# Designing a nanobody against a Stenotrophomonas response regulator

The target, a Stenotrophomonas response regulator or possibly one domain of it: MPEARPSERNVHRGDDDQIPLPETIVIADANPWVRRELNQHLHPHFGADTIADARSPSEVLQQIADPRCRVLVIDPCMPTIGQTDGIPLLRRVCCLRRDLQILVLARQPQNLLRDKALPRQIAHVCGKNISAAWLRRFIDRALAEAEAA

The starting nanobody, numbered sequentially along its chain: QVQLVESGGGLVQAGGSLRLSCAVSGRTSDYNALGWFRQAPGKEREFVAGIIITQDMFYVADSAKGRFTISRDNAKNSVYLQMDSLKPEDTALYYCAALRATPDTDVTDPSAVDYWGQGTQVTVSS

A model of the two together, with the target as the first chain:
């Protein structure tokens, strides 16, 4: 049974109570094939322990409640009750975590950006075919920005 | 060579709208990203909005969120900036930009831009 140990790299106790590796990145998509593909691209670089999945709006909210979560990659159009455009979930996420780095994966990014209800915290929207290299680099920058803050 | 020609600037009252257009010509292999920057008098050139074409990835500056929308027309090789709810602080020379971005490129940094247009003036009066 493989079990990764937390890193012991911390030198100060200020913001170091959180172990920086486990579940720092949340991948949220209702489609299990999308989650599988994203994890296959990300695990080699970040390690499986740093990534947590969210399959539903309630799992998203549970995962981001943990302050260890610094980066959220999310398709917000998750089925709950009827069809939704995902804006209510994004609004809730931004209300709960103003410090969270968010990348929205959308089928029609341009349409989402035109929606005046889109929360101001959402600065990054891309298509669902974003390449592994671009996605990895975004997450690297987002983690670096979260550490500097 | 890539050439960028902006149009659509002008004088508009606060609260009004303008649509900027950028006609892109030349070698399409020389860029994979298009966008808009602006420069107000006495200030540095700053990013407004952009598209990484190959990734369908859109970037919008905080100052433009909810008011400005970038879009692209593949058939006409054009990029547009729809500007709504304009404010006097949006007054600036607006530049179309093209670059060949990699994942390591900071597309919001003016120094990363490979090709600039001549700029089109937007003036917002109260």
């Amino acid at each position: 049974m493989p079990e990764a140990r937390p890193s012991e790299r911390n030198v100060h106790r200020g913001d170091d109570d959180q172990i920086p590796l486990p579940e720092t990145i949340v991948i949220a998509d209702a489609n299990p094939w999308v989650r599988r593909e994203l994890n296959q691209h990300l695990h080699p670089h970040f390690g499986a322990d740093t990534i947590a999945d969210a399959r539903s709006p309630s799992e998203v909210l549970q995962q981001i409640a943990d302050p260890r979560c610094r980066v959220l990659v999310i398709d917000p159009c998750m089925p709950t009750i009827g069809q939704t455009d995902g804006i209510p979930l994004l609004r809730r996420v931004c209300c709960l975590r103003r410090d969270l780095q968010i990348l929205v994966l959308a089928r029609q990014p341009q349409n989402l950006l035109r929606d005046k209800a889109l929360p101001r915290q959402i600065a990054h929207v891309c298509g669902k075919n974003i390449s592994a290299a671009w996605l990895r680099r975004f997450i690297d920058r987002a983690l670096a920005e979260a550490e500097a803050a | 060579q890539v050439q960028l020609v902006e149009s659509g600037g002008g004088l508009v009252q606060a609260g009004g709208s303008l649509r900027l257009s950028c006609a892109v010509s030349g070698r399409t292999s020389d860029y994979n990203a298009l966008g808009w920057f602006r420069q107000a008098p006495g200030k540095e050139r700053e990013f407004v909005a952009g598209i990484i074409i190959t990734q369908d990835m859109f970037y919008v500056a905080d100052s433009a969120k909810g008011r400005f929308t970038i879009s692209r027309d593949n058939a006409k090789n054009s990029v547009y900036l729809q500007m709504d709810s304009l404010k006097p602080e949006d007054t600036a020379l607006y530049y179309c930009a093209a670059l060949r971005a990699t994942p390591d490129t900071d597309v919001t940094d003016p120094s990363a831009v490979d090709y600039w247009g001549q700029g089109t003036q937007v003036t917002v009066s109260s």

All structures and binding effects here are computed rather than measured.

Step 1. Binder F58, in CDR2, rests against target P109, Q110 and L113 and forms a backbone hydrogen bond with V125. What does F58P do? Result: Predicted affinity is much lower, and the starting sequence remains the working design. No reliable binding pose emerges. Proline lacks both the aromatic ring and a backbone NH, so it probably disrupts packing and backbone pairing together.

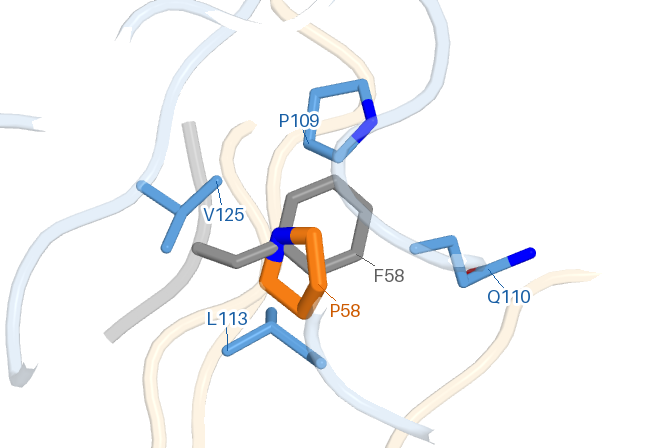
F58P laid onto the earlier pose, with the old side chain gray, the new one orange and target P109, Q110, L113 and V125 blue. Only one of the repeated predictions is pictured each time, with dashes for its possible hydrogen bonds; the discussion ignores those that don't recur across predictions.

Step 2. How does F58K fare against that same patch? Result: The predicted effect is strongly negative, and the binder cannot be placed with confidence. A charged lysine is likely a poor match for the nonpolar target P109 and L113.

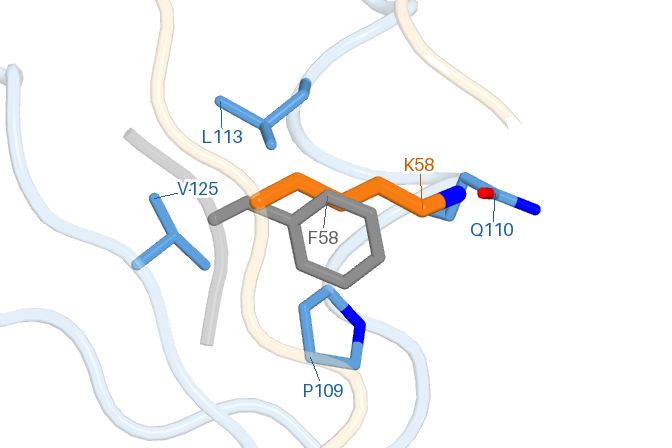
F58K overlaid on the earlier pose beside target P109, Q110, L113 and V125.

Step 3. Binder T102, in CDR3, only grazes target W134. What follows from T102G? Result: Predicted affinity is lower, and the pose is uncertain. So light a contact does not explain the loss, though glycine may loosen the loop.

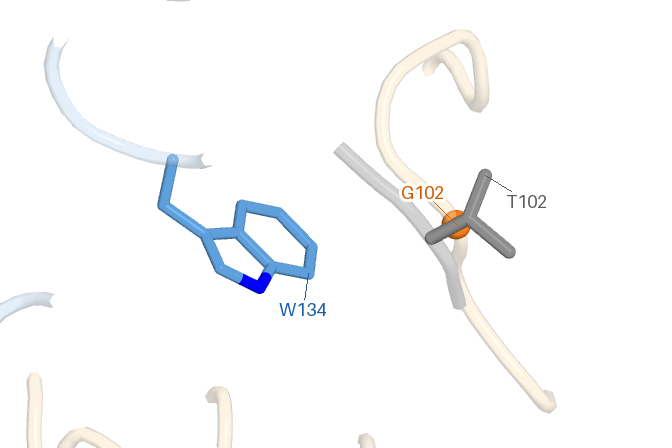
T102G overlaid on the earlier pose near target W134.

Step 4. Binder D56 touches target P109 and pairs backbones with G127, while binder F58 covers the adjoining patch. What happens with D56W and F58V together? Result: Predicted affinity is far lower, with no dependable pose. Tryptophan may crowd its site or valine may underfill its own, but the effects cannot be separated.

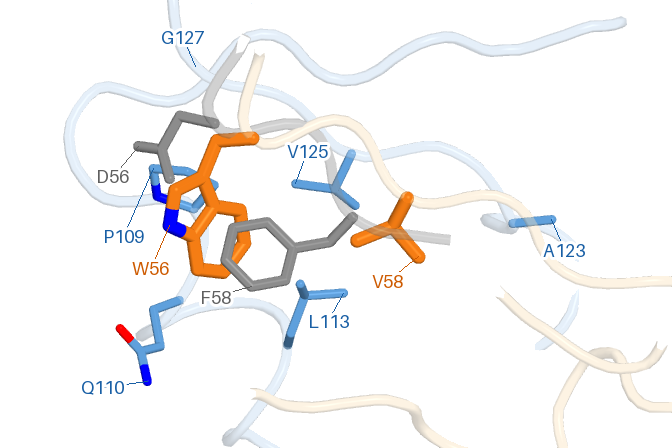
D56W and F58V with target P109, Q110, L113, A123, V125 and G127.

Step 5. Binder Q55 hydrogen-bonds to the backbone of target S131 and leans on W134, and binder D104 forms a salt bridge with target R137. What do Q55W and D104G do? Result: The pair has a strongly negative predicted effect and leaves the pose unresolved. Extra bulk at 55 or a more flexible CDR3 could be responsible.

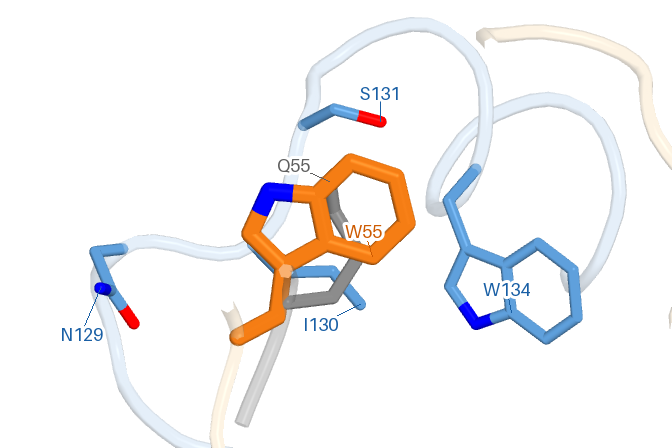
Q55W beside target N129, I130, S131 and W134.

Step 6. Binder M57 touches target C126. Binder P103 sits against target A133, W134 and R137, its backbone hydrogen-bonded to R141. What comes of M57F with P103Y? Result: Predicted affinity is much lower, and no trustworthy complex is modelled. Tyrosine may fit the target helix less well than compact proline, although M57F could also contribute.

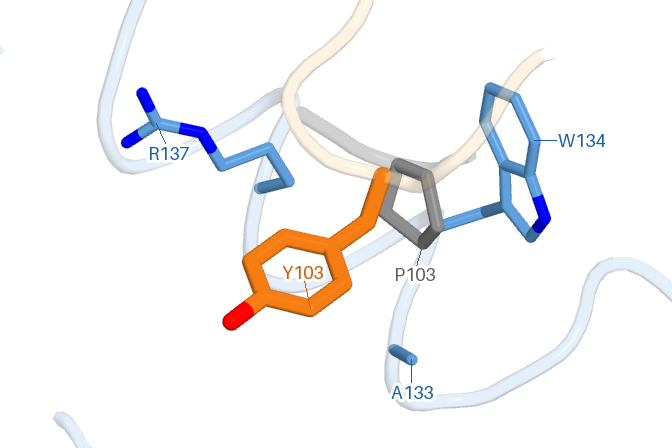
P103Y overlaid on the earlier pose against target A133, W134 and R137.

Step 7. Binder Y59 lies against target H124, while binder V107 and D114 make no consistent target contact. How do Y59R, V107I and D114E fare? Result: The predicted effect is positive, and all three substitutions enter the working design. R59 still touches target H124, and the other two remain without steady contacts. The interface does not reveal which substitution helps or why.

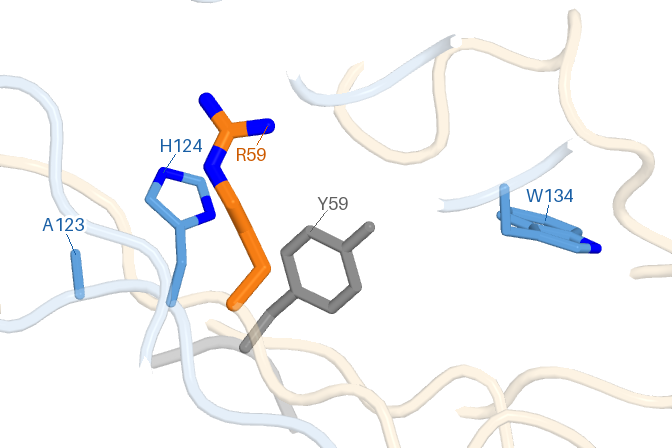
Y59R with target A123, H124 and W134.

Step 8. In the binder's CDR3, A101 touches target W134, D104 pairs with target R137, and D106 brushes target R141. What about A101P, D104L and D106V? Result: Predicted affinity is far lower, and the binder finds no convincing pose. Adding a proline while making two acidic residues hydrophobic may reshape the loop.

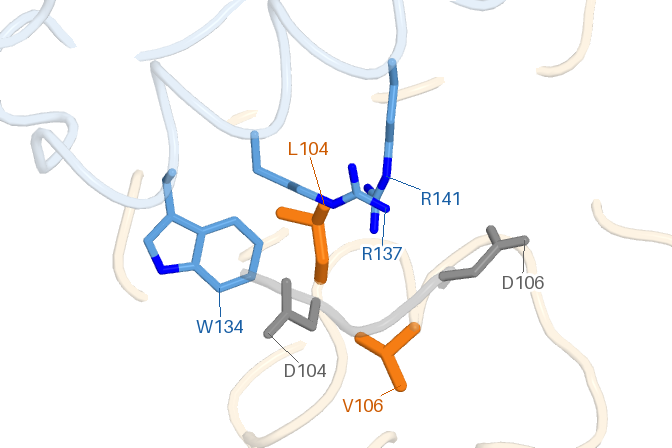
D104L and D106V overlaid on the earlier pose near target W134, R137 and R141.

Step 9. What does F58L do where the binder's ring meets target P109, Q110 and L113? Result: The predicted effect is negative. Leucine keeps those contacts and the backbone bond with target V125. Its nonpolar side chain seems to suit the patch better than proline or lysine, but probably covers it less fully than phenylalanine.

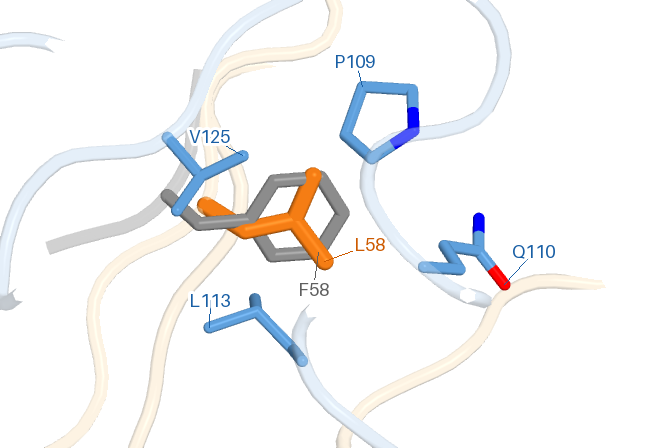
F58L against target P109, Q110, L113 and V125.

Step 10. Binder Q55 meets target S131 and W134, binder F58 covers the patch around target L113, and binder T102 skims target W134. How do Q55E, F58L and T102D combine? Result: Predicted affinity is lower, so none is kept. E55 adds hydrogen bonds to the target's S131 side chain and G127 backbone, and binder M57 now reaches target W134. L58 and D102 keep their predecessors' contacts. F58L, unfavorable alone, plausibly accounts for the loss.

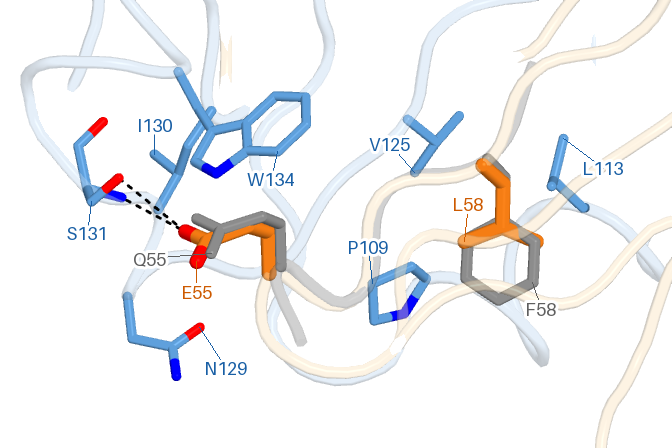
Q55E and F58L with target P109, L113, V125, S131 and W134.

Step 11. With binder Q55 beside target S131 and W134, and binder M57 on target C126, what do Q55E and M57Y do? Result: Predicted affinity is higher, and both join the working design. E55 keeps the old contacts and adds hydrogen bonds to the side chains of target S131 and W134. Y57 retains target C126, reaches H124 and F138, and hydrogen-bonds to H124. A carboxylate is a good hydrogen-bond acceptor, and tyrosine offers a broad ring with a polar tip, so either or both may help.

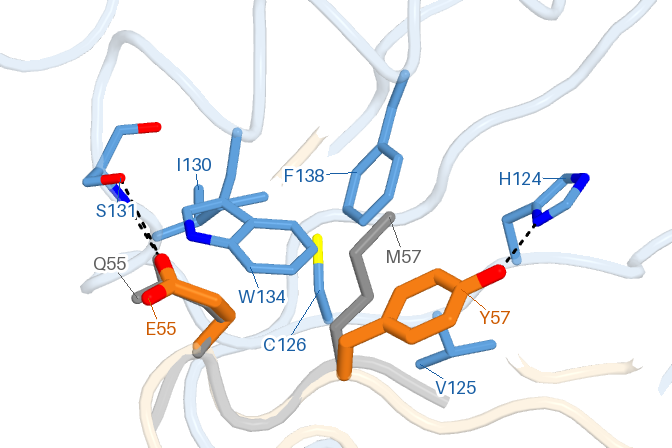
Q55E and M57Y among target H124, C126, S131, W134 and F138.

Step 12. Binder P103 nestles against target A133, W134 and R137, and binder D104 pairs with that arginine. What is the effect of P103L and D104Y? Result: The predicted effect is large and negative. L103 stops packing against target R137, and its backbone bond shifts there from R141. Y104 touches target R137 without a salt bridge, and binder A101 loses target W134. The larger side chains probably displace the loop.

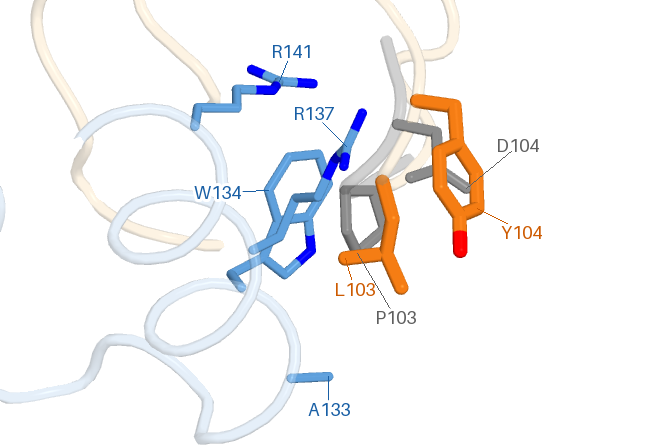
P103L and D104Y beside target A133, W134, R137 and R141.

Step 13. Binder D56 contacts target P109 and G127, and binder T102 lightly touches target W134. How do D56L and T102M fare? Result: They give much lower predicted affinity. L56 keeps the backbone bond but rests on target G127 instead of P109. M102 still makes little contact, and binder D104 loses its salt bridge. Either substitution might shift how the loops sit.

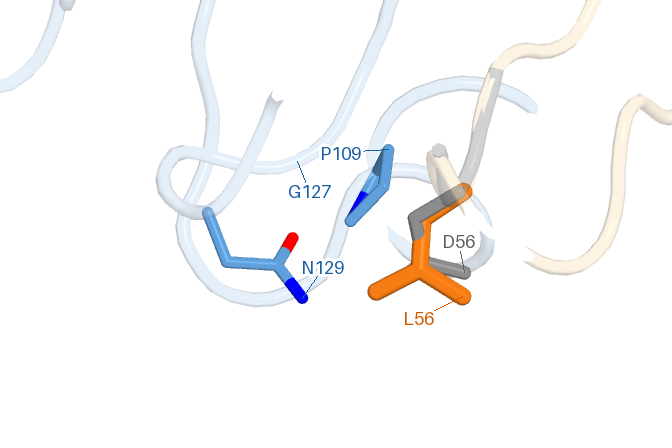
D56L near target P109, G127 and N129.

Step 14. Binder E55 hydrogen-bonds to target S131 and W134. What does E55Y do alone? Result: Predicted affinity is far lower. Tyrosine spreads over target N129, I130, S131 and W134, bonds to the S131 side chain and pairs backbones with G127, but the bonds to W134 and the S131 backbone disappear. Binder Y57 also loses target F138, and binder P103 its bond to target R141. The site appears to favor a slimmer polar group over broad ring contact.

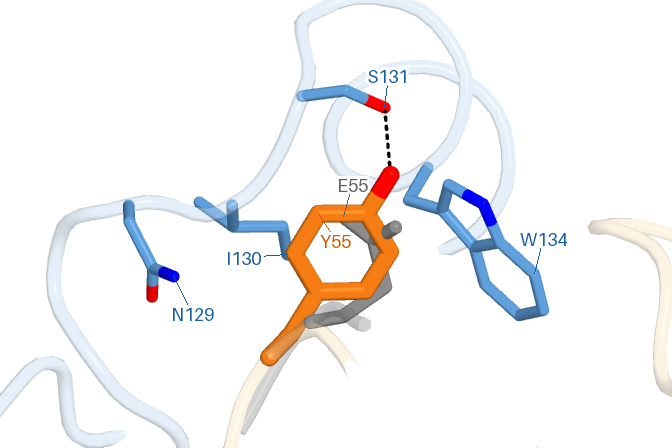
E55Y against target N129, I130, S131 and W134.

Step 15. Binder Y57 contacts target H124, C126 and F138, binder D104 pairs with target R137, and the backbone of binder T105 bonds to target R141. What follows from Y57N, D104E and T105P? Result: The predicted effect is strongly negative, with no reliable pose. Losing the ring or constraining CDR3 with proline could each explain it.

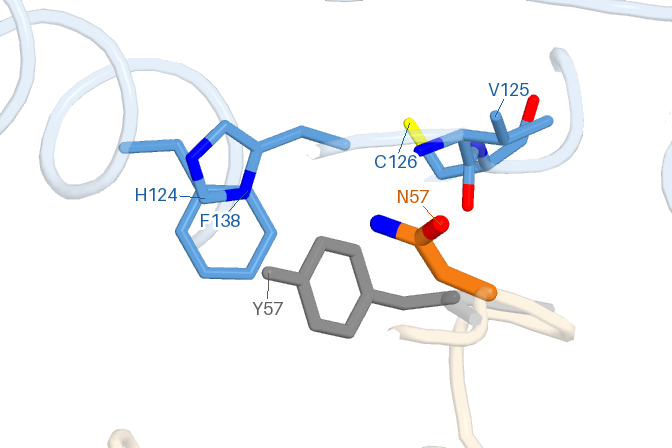
Y57N overlaid on the earlier pose beside target H124, V125, C126 and F138.

Step 16. Binder D104 forms the salt bridge with target R137. What does D104M do by itself? Result: Predicted affinity is essentially unchanged, and the working design keeps D104. Methionine lies against target R137, binder V60 gains a backbone bond with target A123, and binder Y57 loses its packing against target H124 and F138. The salt bridge seems replaceable, so its loss alone is unlikely to explain the earlier setbacks.

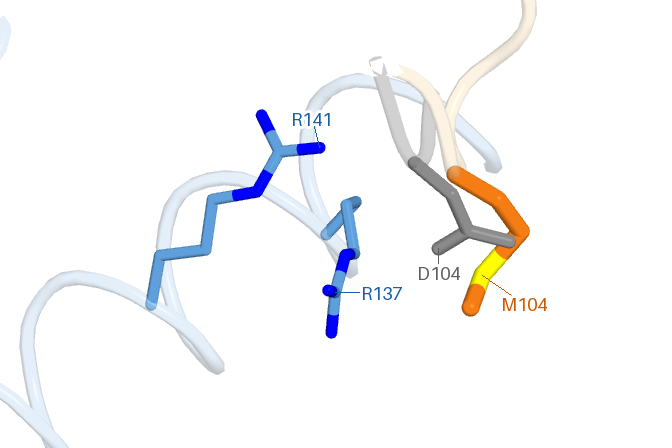
D104M near target R137 and R141.

Step 17. Binder R59 rests against target H124. What happens with R59W? Result: Predicted affinity is higher, and W59 enters the working design. It still touches target H124, while binder V60 gains packing and a backbone bond with target A123. Binder P103 trades packing against target R137 for a backbone bond to it. The hydrogen bond from binder E55 to target W134 is lost, as is the contact of binder Y57 with target F138. The broad indole may sit better on the histidine and steady the neighboring backbone.

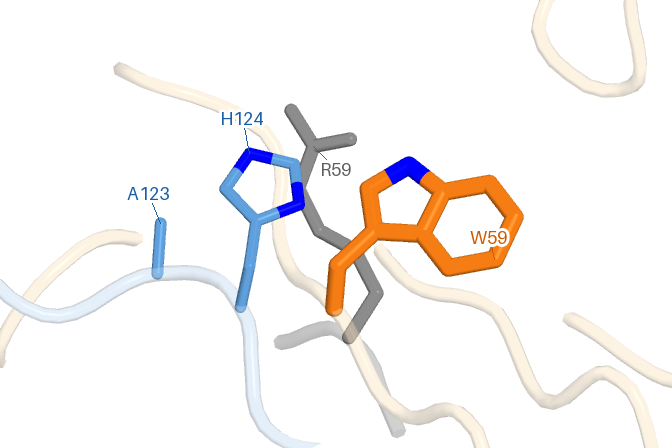
R59W beside target A123 and H124.

The best design overall carries Q55E, M57Y, Y59W, V107I and D114E relative to the start. Its predicted affinity is much higher than the starting nanobody's, and its interface is modelled with confidence.

Its sequence: QVQLVESGGGLVQAGGSLRLSCAVSGRTSDYNALGWFRQAPGKEREFVAGIIITEDYFWVADSAKGRFTISRDNAKNSVYLQMDSLKPEDTALYYCAALRATPDTDITDPSAVEYWGQGTQVTVSS

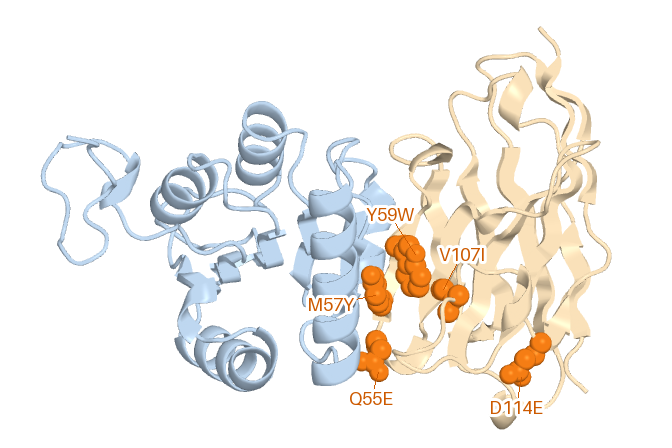
The whole final complex, with the target pale blue, the binder pale orange and the side chains that differ from the start as orange spheres.

The predictions favor a binder whose CDR2 runs along a target strand, with binder positions 56, 58 and 60 pairing backbones with target G127, V125 and A123. Aromatic side chains suit the middle of this stretch: tyrosine at 57 against target H124 and C126, phenylalanine at 58 against target P109, Q110 and L113, and tryptophan at 59 against target H124. At binder position 55 they favor a slim hydrogen-bond acceptor facing target S131, although the gain with glutamate is seen only alongside Y57. Binder I52, E55, A101 and P103 gather around target W134 on the adjoining helix.

The predictions argue against replacing binder F58, even with leucine, and against a bulky ring at 55 or glycine at 102. Binder D56 and P103 also look worth keeping, and new prolines in CDR3 worth avoiding, though that evidence comes only from combined substitutions. The charge at binder position 104 appears optional, since methionine gives about the same predicted affinity.